The target is a DUF4242 domain-containing protein from Pseudomonadota.

Target sequence: MNNYIVTHTFKSKEAKEAFAKAGEGISEEEQIQSMTGENAACQMSWETPGDSLTMFCYWKAKSPDDVNTMLADYNEFFEPHQFELTNEPIKFTA

Starting minibinder sequence: SEAAYERTVDILNLQIQIRWVKRLLRQAEAAFAGGDEGAAADIRKWRRMARRLYRELREVEAQ

Co-folded model of the target and the binder:
Amino acid sequence: MNNYIVTHTFKSKEAKEAFAKAGEGISEEEQIQSMTGENAACQMSWETPGDSLTMFCYWKAKSPDDVNTMLADYNEFFEPHQFELTNEPIKFTA
Amino acid sequence: SEAAYERTVDILNLQIQIRWVKRLLRQAEAAFAGGDEGAAADIRKWRRMARRLYRELREVEAQ
């Protein structure tokens, strides 16, 4: 498993807002389950405020293609995802 | 224009929810095929939710 910071870019402001609201009918556990598989698992996500069309995710995955497979159902709402291979995160806590 | 924006968000939201629910349904179907009896209840739940979401989408699109 490799570490990726993934930039997801929504195609529109409407898509960004619609996606942010989509989880209201689905439990947090079920949301996590939907983004967790043998070949890729989302570890953390950052939404952006304002008019930015991006969100950022930390994924553990075998390859970028495995992340793209996990997210294929949502392709019409996003631009092609951008991947940055990283080392393990360093957490600084207070 | 604000009304048009909100209608677009509502349509997209329902479309995204349907895709999410259908993914959860596929996962539950795979688990059931693999011997997880508890997945049968999840399959029924996600099928019901998908039907409701499609109905809501049709209603919004008809406005």

All structures here are computed, and every verdict on binding is a prediction drawn from them, not a measurement.

Does the binder change R19Q leave binding intact?

Prediction: No, it impairs binding. Arg19, on the binder's first helix, forms a salt bridge with target Glu76, hydrogen-bonds to the Asp73 backbone and rests against Asp73 and Phe77. Glutamine only touches Asp73 and Tyr74. A shorter, neutral side chain probably suits this acidic patch less well.

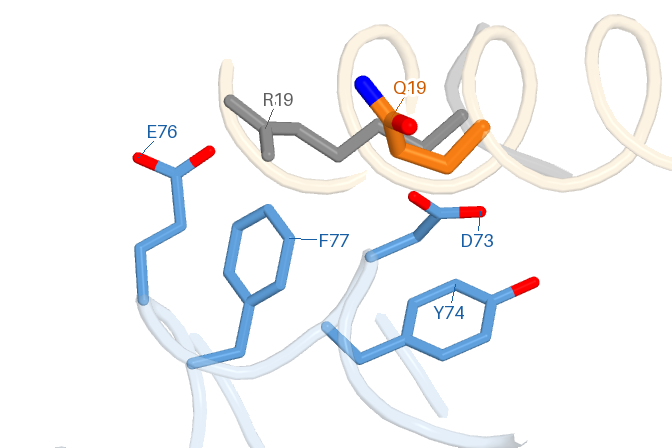
R19Q beside target Asp73, Tyr74, Glu76 and Phe77, with the old side chain gray, the new one orange and target residues blue. Each close-up shows one of several predicted models, with close polar atoms joined by dashes; the text counts only contacts that most of the models share.

Is binding better after R19E, or not?

Prediction: Not. It is far worse, and the mutant has no reliable bound structure. Glutamate would bring a negative charge up to target Asp73 and Glu76, so repulsion is a likely cause.

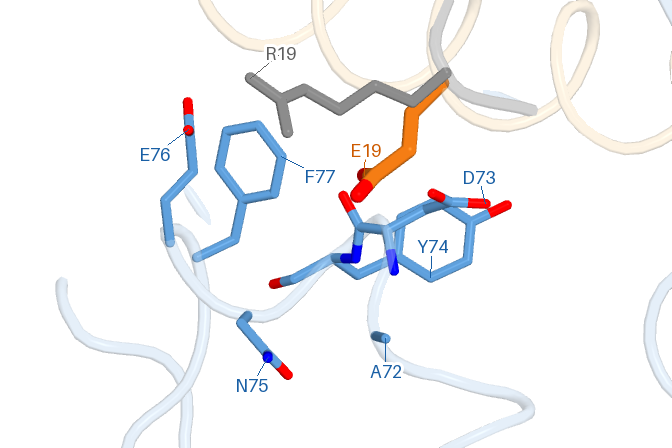
R19E laid onto the earlier design's pose, near target Asp73, Tyr74, Glu76 and Phe77.

Can R7P be regarded as beneficial for engaging the target?

Prediction: No, it is highly detrimental. Binder Arg7 has no lasting contact with the target, yet the mutant cannot be placed with confidence. Proline lacks a backbone amide hydrogen and probably disrupts the first helix, which carries most of the interface.

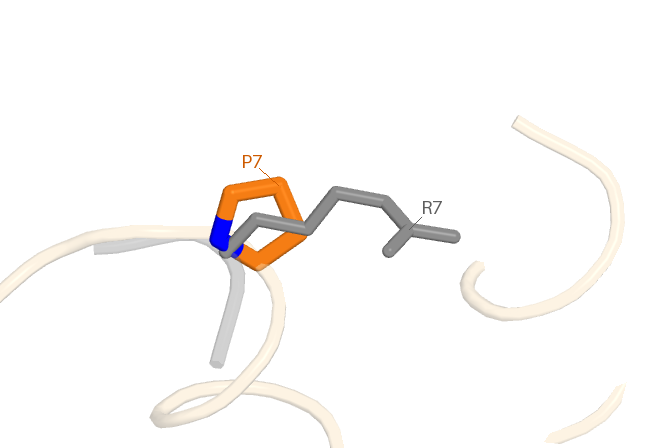
R7P, with no target residue near enough to be drawn.

Would the N13S mutant be a stronger or a weaker candidate for binding?

Prediction: Stronger, it seems. Asn13, on the binder's first helix, touches target Ala18 and hydrogen-bonds to its backbone. Serine still touches Ala18, adds Lys21 and bonds to the Ala22 backbone instead. Binder Leu12 also reaches Ala18, although Tyr5 loses target Lys13. The smaller side chain may let the helices sit closer. This mutant becomes the current lead.

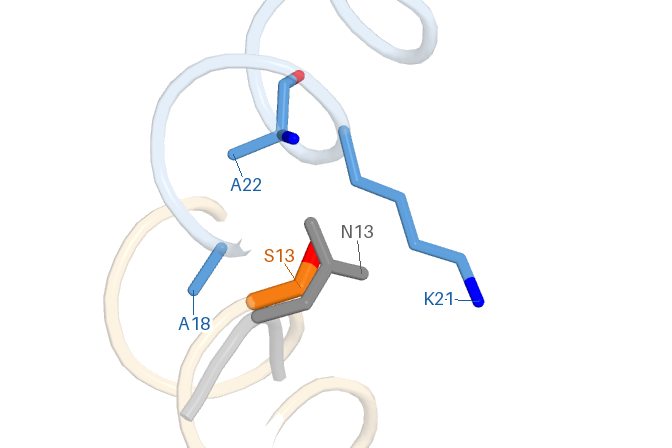
N13S beside target Ala18, Lys21 and Ala22.

Suppose only mutants that improve binding are worth making. Does S13W qualify?

Prediction: It doesn't; binding drops sharply. Tryptophan contacts target Ala18, Lys21 and Ala22, and the backbone hydrogen bond shifts from Ala22 to Lys21. Binder Leu12, however, loses Ala18, which suggests that the bulky ring wedges the helices apart.

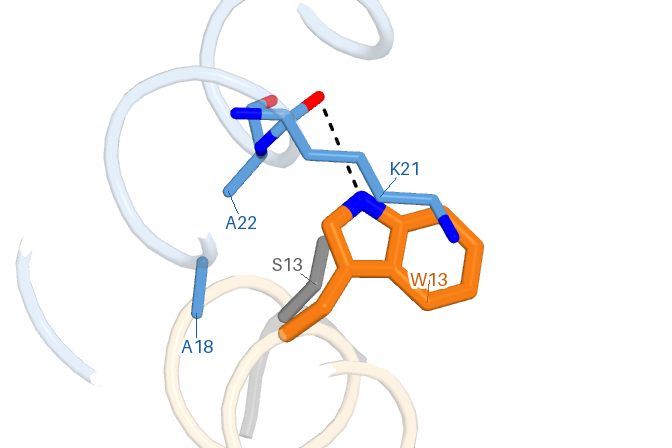
S13W beside target Ala18, Lys21 and Ala22.

With Ser13 in the binder, does R19Q leave binding intact?

Prediction: No, it again impairs binding. Glutamine keeps target Asp73 and Tyr74 but gives up Phe77, the Glu76 salt bridge and the bond to the Asp73 backbone. Elsewhere, binder Met49 gains target Ile26, while binder Trp20 loses its hydrogen bond to Ser34. The missing charge is again a plausible cause.

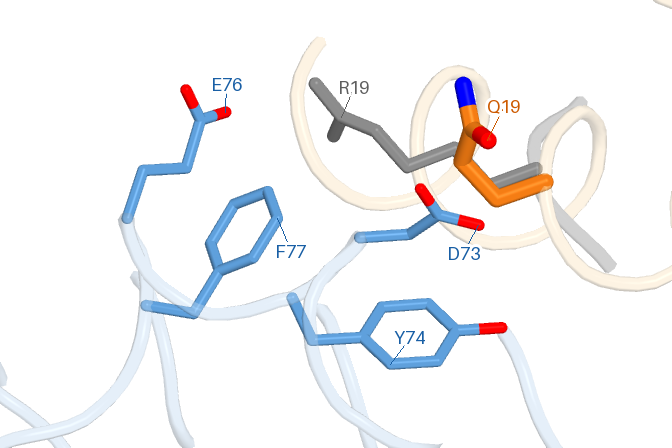
R19Q beside target Asp73, Tyr74, Glu76 and Phe77.

Is binding better after I16K, or not?

Prediction: Not. It is much worse. Ile16, midway along the binder's first helix, nestles among target Ala18, Phe19, Ala22 and Phe77. Lysine trades Ala18 for Tyr74, and binder Arg19 slips off Phe77. Burying a charge among these nonpolar residues is probably costly.

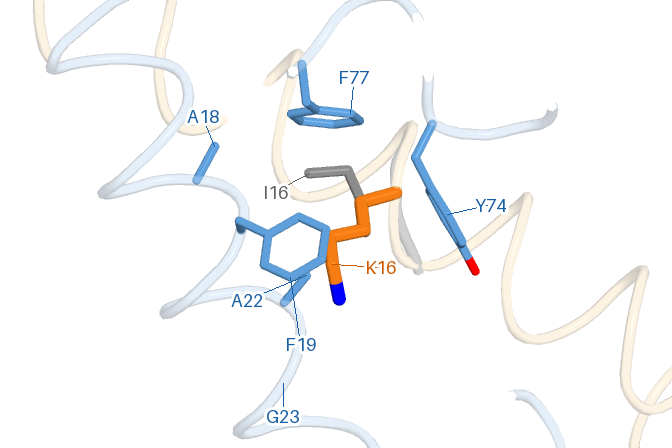
I16K among target Ala18, Phe19, Ala22, Tyr74 and Phe77.

Can L12Y be regarded as beneficial?

Prediction: Yes, it is beneficial. Binder Leu12 lies against target Glu14, Ala18 and Phe77, and tyrosine keeps these while adding Ala15. Binder Tyr5 regains target Lys13, though Arg19 loses Phe77. The broad ring plausibly covers more of the surface left open by the small alanines. The current lead now carries N13S and L12Y.

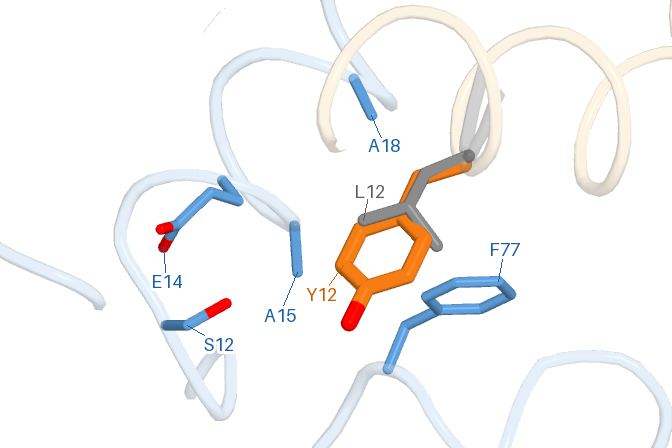
L12Y beside target Glu14, Ala15, Ala18 and Phe77.

Would L24E make a stronger or a weaker candidate?

Prediction: Neither; it seems equivalent. Binder Leu24 touches target Gln33 and Ser34, whereas glutamate finds no steady partner. Binder Trp20 shifts from target Ala22, Gly23 and Gln31 toward Glu30, and binder Arg23 gains a bond to the Ser34 backbone. Either the leucine contributes little or the rearrangement compensates. The current lead stays.

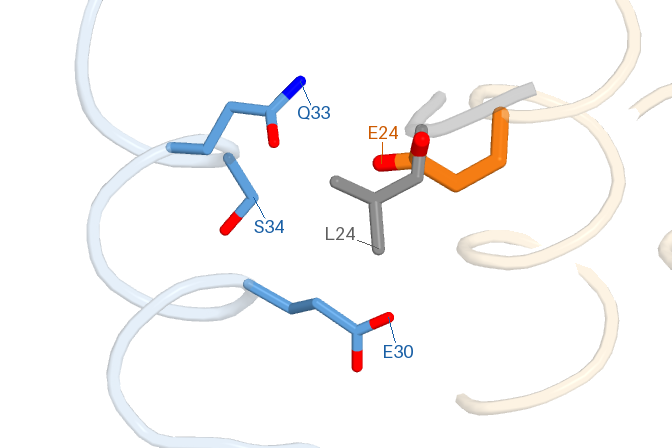
L24E near target Glu30, Gln33 and Ser34.

Does E6R together with R19A qualify as an improvement?

Prediction: It doesn't; binding is about flat. Binder Glu6 has no regular partner, but arginine there forms a salt bridge with target Glu17. Ala19 keeps only target Tyr74, giving up Asp73 and Glu76. One salt bridge may offset the loss of the other, but neither change is tested alone, and neither is kept.

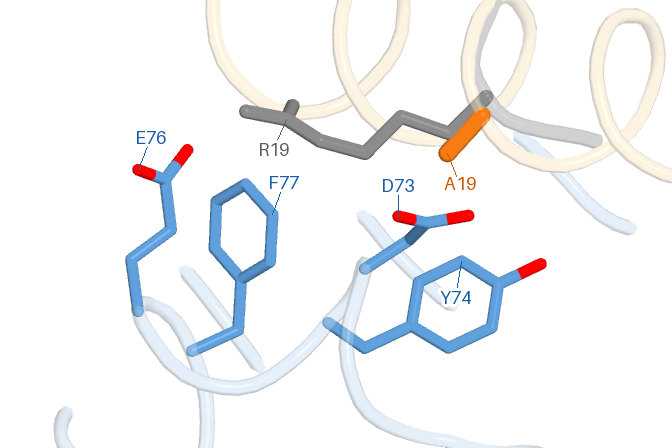
R19A near target Asp73, Tyr74, Glu76 and Phe77.

Do T8S and M49D together leave binding intact?

Prediction: No, they impair it. Binder Thr8 rests on target Glu14, and serine hydrogen-bonds to it instead. Met49, on the binder's second helix, grazes target Gly25 and Ile26, while aspartate makes no lasting contact. Binder Tyr12 also loses Ala15. Reduced nonpolar contact or aspartate's poor fit in helices could be responsible; the two changes cannot be separated.

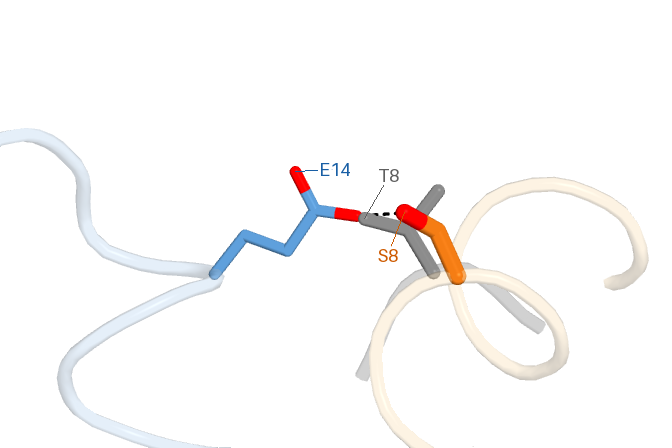
T8S beside target Glu14.

Is binding better after R23T, or not?

Prediction: Not better; about unchanged. Binder Arg23 touches target Ser34 and Met70, bonds to the Met70 backbone and forms a salt bridge with Asp73. Threonine retains only Ser34. The contacts do not explain why so much can go at so little cost. The current lead keeps its arginine.

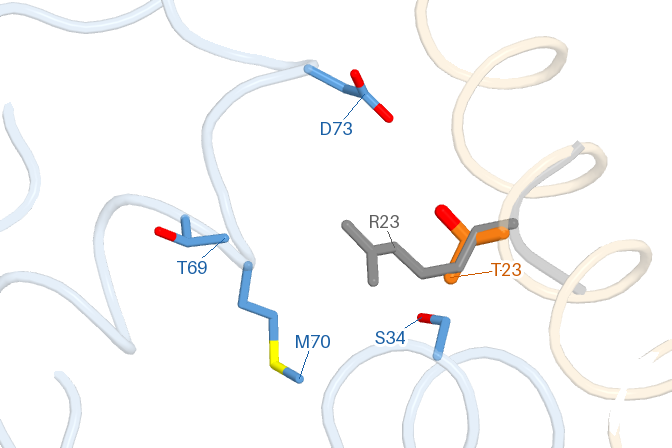
R23T near target Ser34, Met70 and Asp73.

Can W20M combined with W46Y be regarded as beneficial?

Prediction: Yes, the pair is beneficial. Binder Trp20 spans target Ala22, Gly23, Ile26, Gln31 and Met35 and hydrogen-bonds to Ser34; methionine touches just Ile26 and Gln31. On the binder's second helix, Tyr46 rests on target Glu30 as tryptophan did, and adds a hydrogen bond to it. Flexible methionine may fit more easily, or the new bond may help, but neither change can be credited alone. Both enter the current lead.

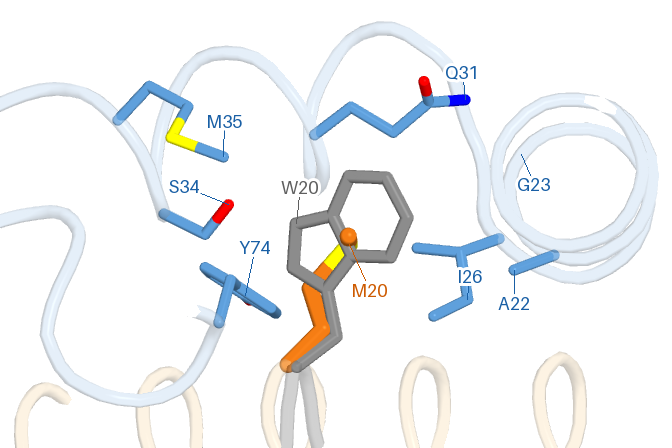
W20M near target Ala22, Gly23, Ile26, Gln31, Ser34 and Met35.

Would the E6Q mutant be a stronger or a weaker candidate?

Prediction: Neither; it seems equivalent. Binder Glu6 does not engage the target consistently, and glutamine merely brushes target Glu17 and Lys21. The position is probably too peripheral for removing its charge to matter, and the change is not kept.

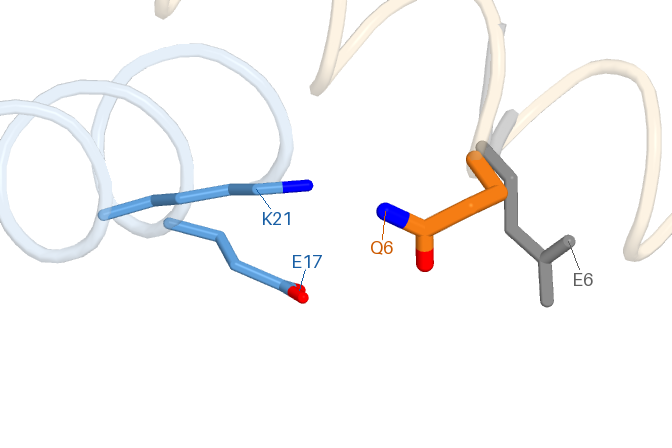
E6Q near target Glu17 and Lys21.

If only gains in binding count, does R19K with K22E qualify?

Prediction: It doesn't; binding stays about level. Like arginine, binder Lys19 touches target Asp73 and Tyr74 and pairs with Glu76, and it also bonds to the Asp73 backbone. Binder position 22 has no steady target contact with either side chain. Keeping the positive charge at 19 plausibly preserves the interaction. The current lead stands.

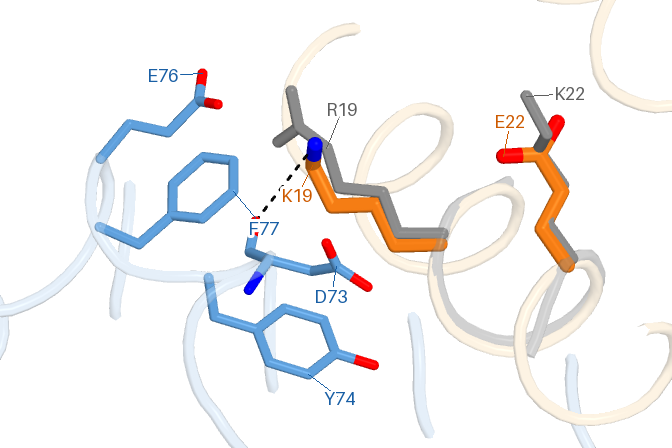
R19K and K22E, with target Asp73, Tyr74, Glu76 and Phe77.

Do S13T and L24E together leave binding intact?

Prediction: No, they impair it. Binder Thr13 touches target Ala18, Lys21 and Ala22 but lacks serine's bond to the Ala22 backbone. Glu24 only skims target Ser34, where leucine met Glu30, Gln33 and Ser34. Binder Asp10 loses its salt bridge with Lys21, Tyr12 loses Ala18 and Met20 loses Gln31. Since L24E alone was neutral, threonine's extra methyl group is the likelier cause, though that earlier test predates Met20 and Tyr46.

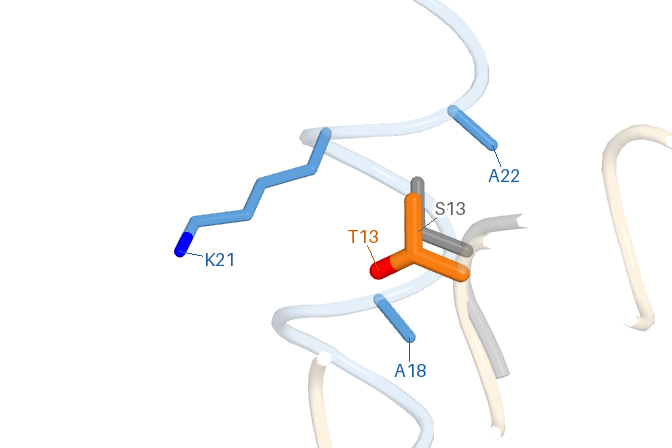
S13T beside target Ala18, Lys21 and Ala22.

The best design overall carries L12Y, N13S, W20M and W46Y. It is predicted to bind far better than the start, with a confidently modelled interface.

Final sequence: SEAAYERTVDIYSLQIQIRMVKRLLRQAEAAFAGGDEGAAADIRKYRRMARRLYRELREVEAQ

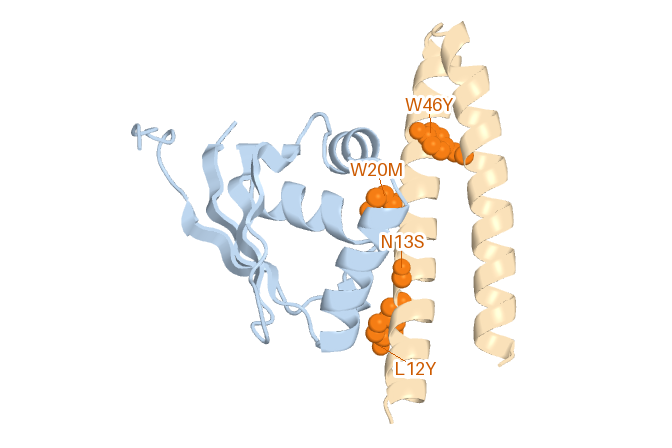
The final complex, with the target pale blue, the binder pale orange and the side chains that differ from the start as orange spheres.

For this target, the predictions favor an unbroken first helix with a close-fitting center. Binder position 16 suits a nonpolar side chain such as isoleucine, set against target Phe19 and Phe77. Position 12 prefers tyrosine to leucine over target Ala15 and Ala18, and position 13 does best with a small serine beside the Ala22 backbone. Position 19 favors arginine or lysine facing target Asp73 and Glu76; alanine is tolerated in a mutant that also has Arg6. Met20 against target Ile26 and Tyr46 bonded to Glu30 are favored as a pair, while binder positions 6, 22, 23 and 24 appear more forgiving.

The predictions argue against proline in the first helix, a buried charge at 16, bulk at 13, glutamine or especially glutamate at 19, and the combination of Ser8 with Asp49.